The target is the UPF0102 protein A3H66_02195 from the Patescibacteria group.

Target sequence: MSHNQAIGEFGEKLAKNYLIKQGYKIVDLNIKLSHQELDIVARKNGLTVFIEVKTRISQIYGPAEEAFALAKSNRFKRGIEMFIKNNKISADDIRADLIAVDINRLKKTAKIKHFKDIL

Starting minibinder sequence: VNRSDVDFNSKPGGPPLRVLLEAEISEYVRIERHPEAMSPEKRKRELATAADIIAFMEAFLAEPQ

A model of the two together, with the target as the first chain:
Amino acid sequence: MSHNQAIGEFGEKLAKNYLIKQGYKIVDLNIKLSHQELDIVARKNGLTVFIEVKTRISQIYGPAEEAFALAKSNRFKRGIEMFIKNNKISADDIRADLIAVDINRLKKTAKIKHFKDIL
Amino acid sequence: VNRSDVDFNSKPGGPPLRVLLEAEISEYVRIERHPEAMSPEKRKRELATAADIIAFMEAFLAEPQ
């Protein structure tokens, strides 16, 4: 089994469990829409929230600037547009978020940072 | 909207991976003990995913610093 695949599965599972604890209802996971991919689709308080999950292993905790830039990519935005069109969701009732999962190799810990409304 | 909203978990560094590994093992055991709780296809996927994560975490925790 691929090392990178297991890391991604771990990070996505942590993000899902975190969101459930924060009161989100998980709608869909790992949705493929043509050339686009959505990691997590969830709902809370009348909003449909699209969450990009980025997992990395580092020796220092901190914001993942590269992951933040990738989450703002046109690919993520286009995946959201396709999803809301296909499901007849108003663009006024959505939000796009980033969850960064930072695994510290030295301390053997995992930290979640949830960045709301990134687009 | 304030884009600096952060993780509501206030503990620095987050939980130890050993705690998360133990939680994953407990989930694996719970799924095995309750085969009627989900469809056979979903159960197979859930067990496979948990096994992959457990193997990854055991190997990661065994690495020398």
């Amino acid at each position: 089994m691929s090392h990178n695949q297991a890391i991604g599965e771990f990070g996505e599972k942590l993000a899902k469990n975190y969101l459930i604890k924060q009161g989100y209802k998980i709608v869909d996971l790992n949705i493929k829409l043509s050339h686009q991919e959505l990691d997590i689709v969830a709902r809370k308080n009348g909003l449909t929230v699209f969450i990009e999950v980025k997992t990395r292993i580092s020796q220092i905790y901190g914001p993942a600037e590269e992951a933040f830039a990738l989450a703002k990519s046109n690919r993520f935005k286009r995946g959201i547009e396709m999803f809301i069109k296909n499901n007849k969701i108003s663009a006024d009732d959505i939000r796009a978020d980033l969850i960064a999962v930072d695994i510290n190799r030295l301390k053997k810990t995992a930290k979640i940072k949830h960045f709301k409304d990134i687009l | 909207v304030n884009r600096s909203d952060v993780d509501f978990n206030s503990k620095p560094g987050g939980p130890p991976l050993r705690v998360l590994l133990e939680a994953e093992i407990s989930e694996y055991v719970r799924i095995e003990r309750h085969p009627e709780a989900m469809s056979p296809e979903k159960r197979k996927r859930e067990l496979a995913t948990a096994a992959d994560i457990i193997a990854f975490m055991e190997a990661f925790l065994a690495e020398p610093q």

All structures and outcomes here are computational predictions, and none has been measured in a laboratory.

## Design 1: L17Y

Binder L17, in helix 1, rests against target F10, K108 and T109, and its backbone hydrogen-bonds to that of K108. With tyrosine here, computed binding falls sharply, and the starting sequence remains the parent. The variant cannot be placed reliably on the target, so its contacts are unknown. The larger, more polar ring may not fit where the two backbones meet.

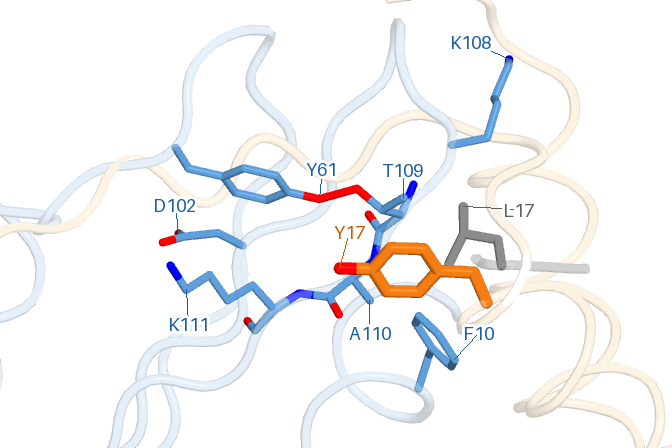
L17Y overlaid on the parent's pose near target F10, K108 and T109, with the old side chain gray, the new one orange and target residues blue. Here and below, any dashes link polar atoms that lie close in one sampled model; the text goes by what most predictions agree on, which may be fewer bonds.

## Design 2: G13D/L17S

Binder L17 becomes serine, while aspartate replaces loop residue G13, whose backbone hydrogen-bonds to target Y61 and T109. The calculation strongly disfavors the pair, and the parent is kept. No dependable binding mode emerges. Both a larger and a smaller polar residue at binder position 17 now accompany a steep loss, suggesting that leucine's shape and nonpolar character matter, although G13D could also be responsible here.

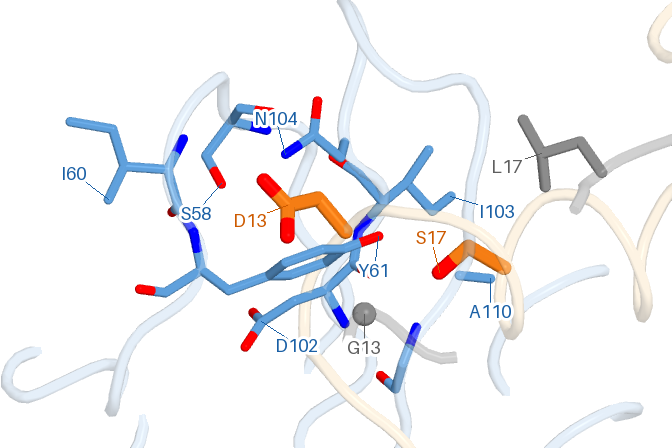
G13D/L17S overlaid on the parent's pose, with target residues including Y61, I103 and A110.

## Design 3: D52S/L61W

In binder helix 2, D52 touches target M1 and lies near the like-charged E9, while binder L61 contacts target K108. Computed binding goes far down, and neither mutation is retained. The modelled complex is too uncertain to assign contacts. Removing a repulsive charge should be harmless, which casts suspicion on the bulky tryptophan, but the two effects are not separated.

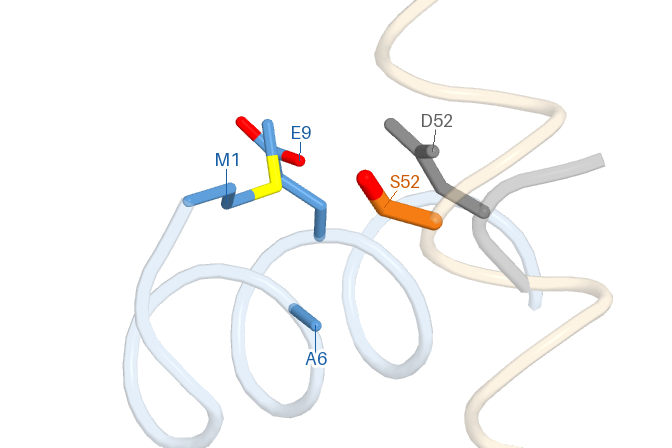
D52S beside target M1, A6 and E9.

## Design 4: R3L/E24F

Binder R3, in the N-terminal loop, has no consistent target contact, and E24 in helix 1 forms a salt bridge with target K13. Computed binding rises substantially, making this design the parent.

Binder L3 now meets target N17, and F24 lies against target F10, K13 and L14. Binder E46 takes over the salt bridge to K13, while binder L17 loses contact with F10. The gain plausibly comes from covering a nonpolar patch on the target helix while the lysine keeps an acidic partner, though neither mutation can be credited alone.

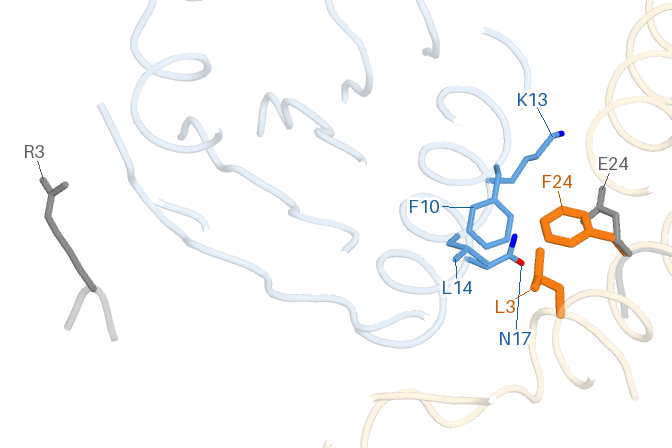
R3L/E24F with target F10, K13, L14 and N17, the previous binder superimposed on the new pose.

## Design 5: P16H/I53M

Binder loop residue P16 only grazes target K108 and T109, whereas I53 in helix 2 sits against target E9 and F10. This combination is heavily disfavored by the calculation and is dropped. The binder shifts: H16 has no stable partner, M53 contacts target I57 instead, and target F10 exchanges its contact with binder F24 for one with L17. Losing either proline's rigidity or isoleucine's branched shape could unsettle the parent's arrangement.

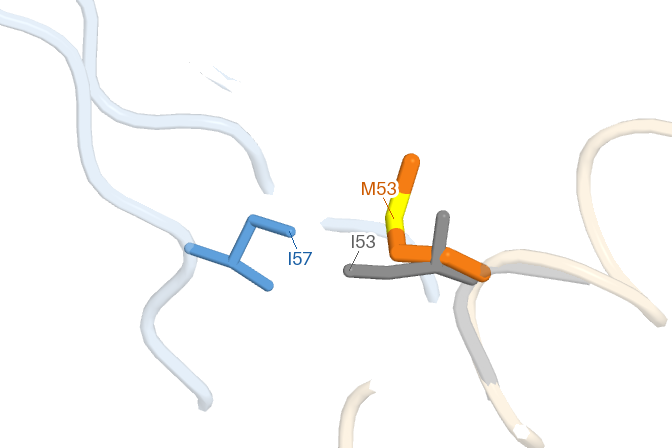
I53M and target I57, with the previous binder superimposed on the new pose.

## Design 6: F8R/F56Y

Binder F8, in a loop, contacts target L14 and I112, and F56 in helix 2 contacts target H3, A6, I7, F10 and I103. Computed binding goes down, so the parent stands.

R8 makes no lasting contact, and Y56 retains only target H3, A6 and I7. Binder L20 and F24 also lose some packing, and binder V6 loses its backbone hydrogen bond to target K21, although binder E63 gains one to target K108. Both mutations bring polar groups to largely nonpolar surfaces, a likely cause of the decline.

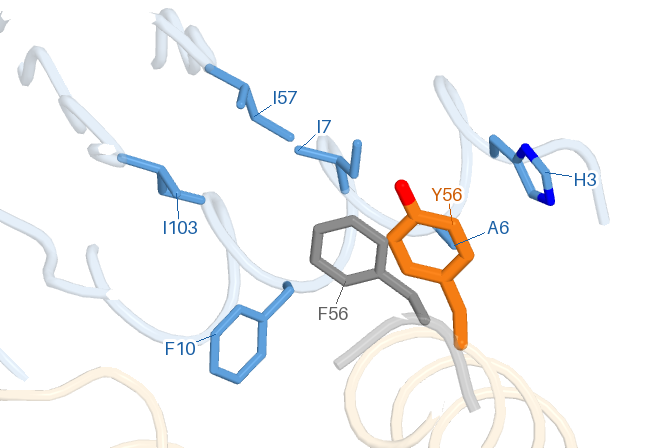
F56Y among target H3, A6, I7, F10, I57 and I103.

## Design 7: D52R

This mutation reverses the charge of binder D52, which touches target M1 and sits close to target E9. The calculation favors it, and it joins the parent. R52 forms a salt bridge with E9 and leans on target Q5, while binder L20 loses contact with target L14. Turning a repulsion into an attraction is the probable explanation.

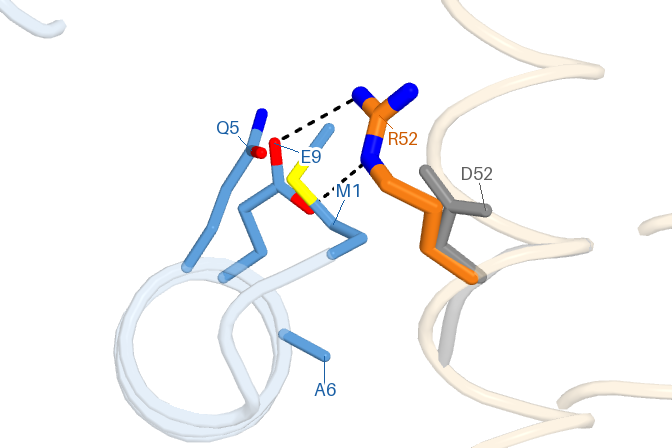
D52R with target M1, Q5, A6 and E9.

## Design 8: F56L/M57L

In the parent's helix 2, F56 contacts target A6, I7 and I103, and M57 contacts target F10. With leucine at both positions, computed binding goes up, and both mutations are carried forward.

L56 sits against target H3, A6 and I7, and L57 keeps the F10 contact. Binder L20 regains target L14, and binder E63 adds a backbone hydrogen bond to target K108, against which binder F60 no longer packs. Compact, helix-friendly leucines may seat helix 2 more comfortably, but their separate contributions are unknown.

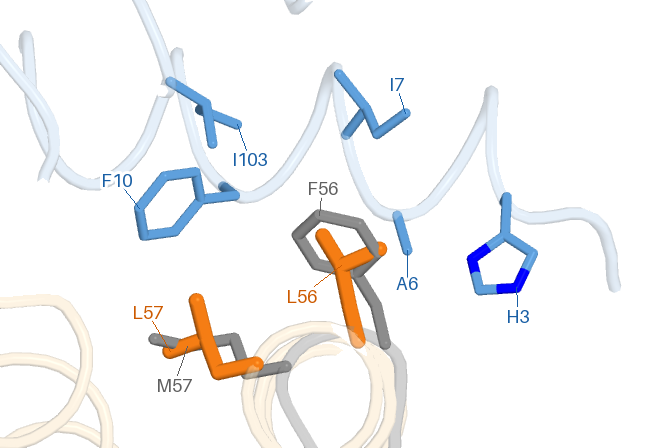
F56L/M57L with target H3, A6, I7, F10 and I103.

## Design 9: D5E

Binder D5, in the N-terminal loop, makes only glancing contact with target K21. Lengthening it to glutamate leaves computed binding essentially unchanged, and the parent is kept. E5 is just as marginally engaged, suggesting that extra reach alone does not secure a salt bridge here.

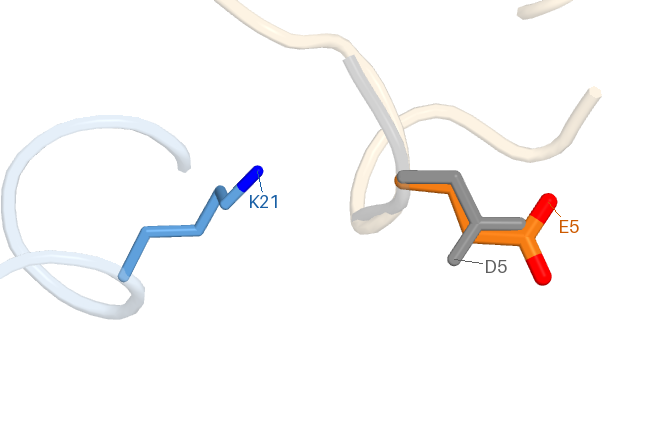
D5E near target K21.

## Design 10: T49S/F60L

Both sites lie in binder helix 2. T49 touches target E9, while F60 contacts target I57, I103 and R105 and makes a backbone hydrogen bond to target K108. The calculation shows no clear preference, so the pair is not adopted.

S49 hydrogen-bonds to E9, and L60 keeps the I57 contact and the backbone bond. Binder L17 now reaches target I103, and binder I53 reaches target K13, which may offset the packing lost with the ring.

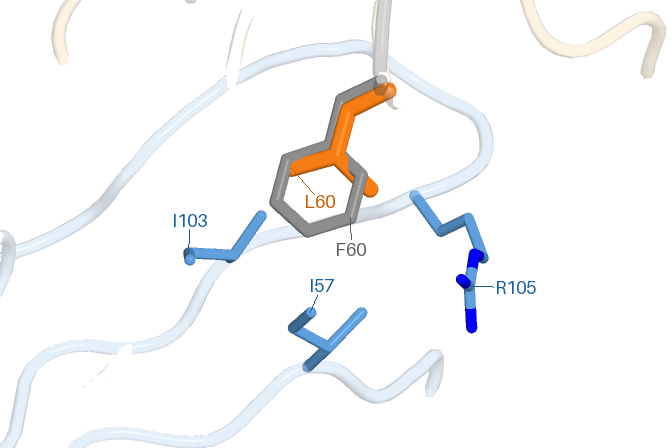
F60L with target I57, I103 and R105.

## Design 11: L3F/T49S

Binder L3 lies against target N17, and T49 against target E9. Computed binding holds about level when both are mutated, and the parent stays. F3 still contacts N17, and S49 again hydrogen-bonds to E9. Contacts appear elsewhere, including binder F8 with target K21 and binder Q65 with the backbone of target L106, but binder F24 loses target L14. The ring at position 3 seems to do much the same job as leucine.

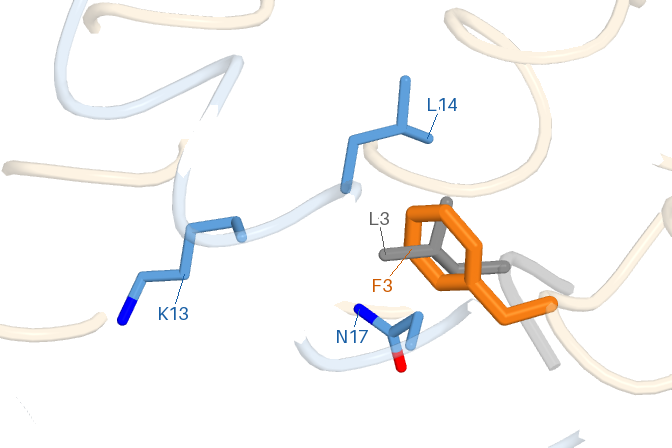
L3F with target K13, L14 and N17.

## Design 12: V6I/P12E

Ahead of binder helix 1, V6 makes a backbone hydrogen bond to target K21, and P12 brushes target K111. The pair is neither favored nor disfavored by the calculation and is set aside. I6 preserves the bond, and E12 finds no regular partner. This tolerance is consistent with one position acting through its main chain and the other lying at the periphery.

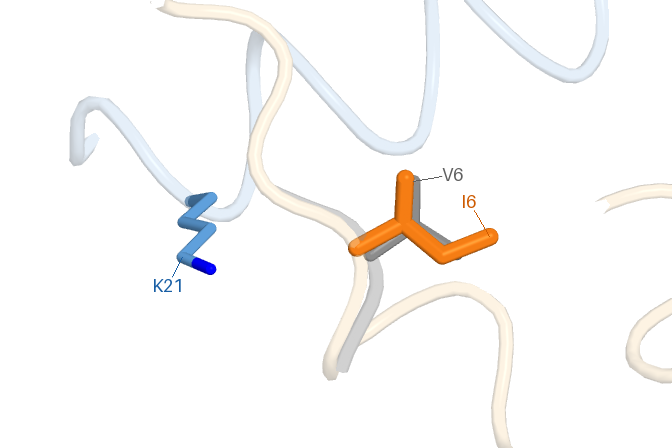
V6I beside target K21.

## Design 13: D5E/L20I

Binder D5 lies at the fringe of target K21, and L20 in helix 1 contacts target F10 and L14. There is little change in computed binding, and the parent is retained. E5 has no persistent contact, and I20 keeps only F10. Binder L3 picks up target L14 and binder S4 makes a backbone hydrogen bond to target N17, possibly compensating.

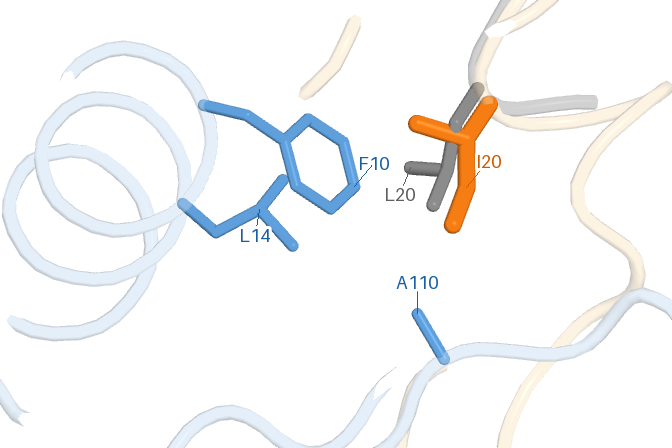
L20I with target F10, L14 and A110.

## Design 14: F24V/T49E

Binder F24 covers target F10, K13 and L14, and T49 adjoins target E9. Computed binding comes out about the same as for the parent, which remains in place.

V24 scarcely reaches K13, while E49 forms a salt bridge with it despite lying against the like-charged E9. Binder E27 also pairs with K13 as binder E46 lets go, and binder L17 and I53 gain contacts with target F10 and K13, respectively. These rearrangements may make up for the missing ring, which is evidently dispensable in this context.

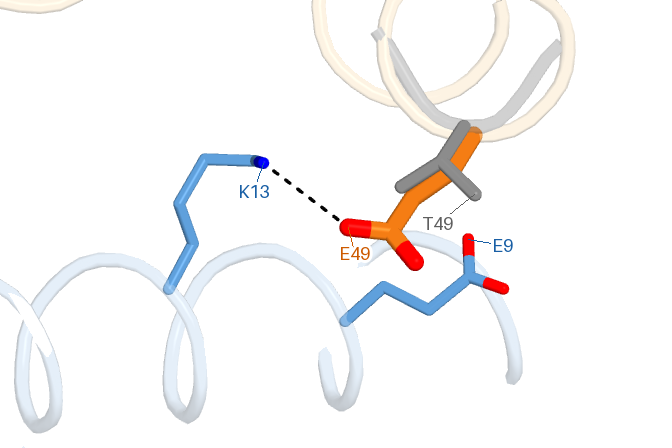
T49E with target E9 and K13.

## Design 15: F60L

Binder F60, which contacts target I57, I103 and R105, is now mutated alone. The calculation rates the result about equal to the parent, and F60 is kept. L60 retains only the backbone hydrogen bond to target K108, while binder L17 moves against I103 and binder E63 against R105. Other binder residues appear able to cover part of the surface the ring vacates.

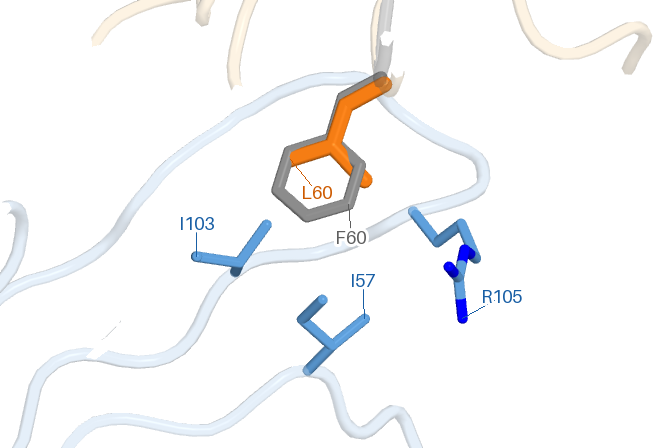
F60L alongside target I57, I103 and R105.

## Design 16: L3Y/T49N

Binder L3, next to target N17, becomes tyrosine, and T49, next to target E9, becomes asparagine. Computed binding declines, and the mutations are discarded. Y3 contacts target K13 and N17, hydrogen-bonds to the backbone of K13 and L14, and makes a backbone hydrogen bond to N17. N49 still touches E9, and binder F8 gains target K21. These contacts do not explain the loss.

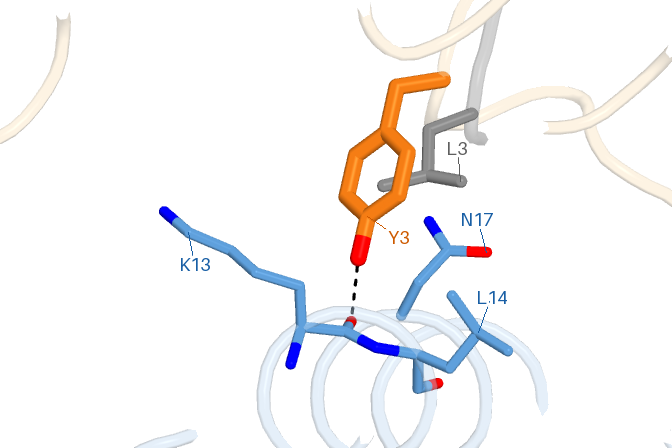
L3Y with target K13, L14 and N17.

## Overall result

Design 8 is the best overall, carrying R3L/E24F/D52R/F56L/M57L. Its interface is confidently modelled, and its computed binding is far above that of the start.

Final sequence: VNLSDVDFNSKPGGPPLRVLLEAFISEYVRIERHPEAMSPEKRKRELATAARIIALLEAFLAEPQ

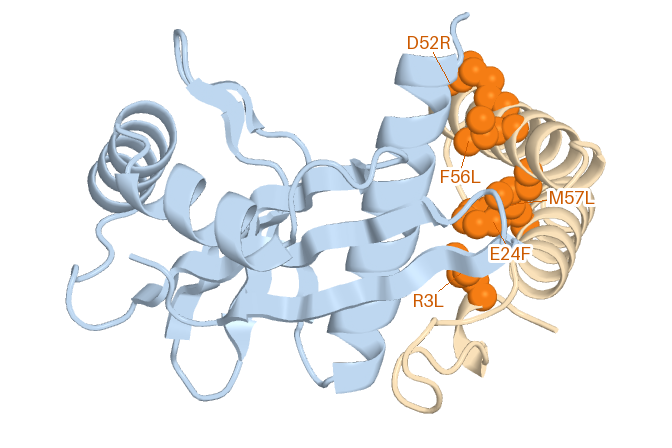
The final complex, with the target pale blue, the binder pale orange and side chains that differ from the start as orange spheres.

The predictions favor a nonpolar binder face over target A6, I7, F10 and L14, supplied by F8, L20, F24, I53, L56 and L57, with a nonpolar residue at binder position 3 beside target N17. Along the edge, they favor arginine at binder position 52 opposite target E9, and the favored designs keep an acidic partner for target K13. Binder G13, P15 and L17 hold the target's K108–A110 strand through backbone hydrogen bonds, with leucine the preferred residue of those tried at position 17.

Conservative changes at binder positions 5, 6 and 20 are tolerated in the calculation, as are S49, L60, and V24 together with E49. The predictions argue against tyrosine at position 17 and, on the less specific evidence of paired mutations, against G13D/L17S, D52S/L61W, P16H/I53M, L3Y/T49N and polar replacements at positions 8 and 56.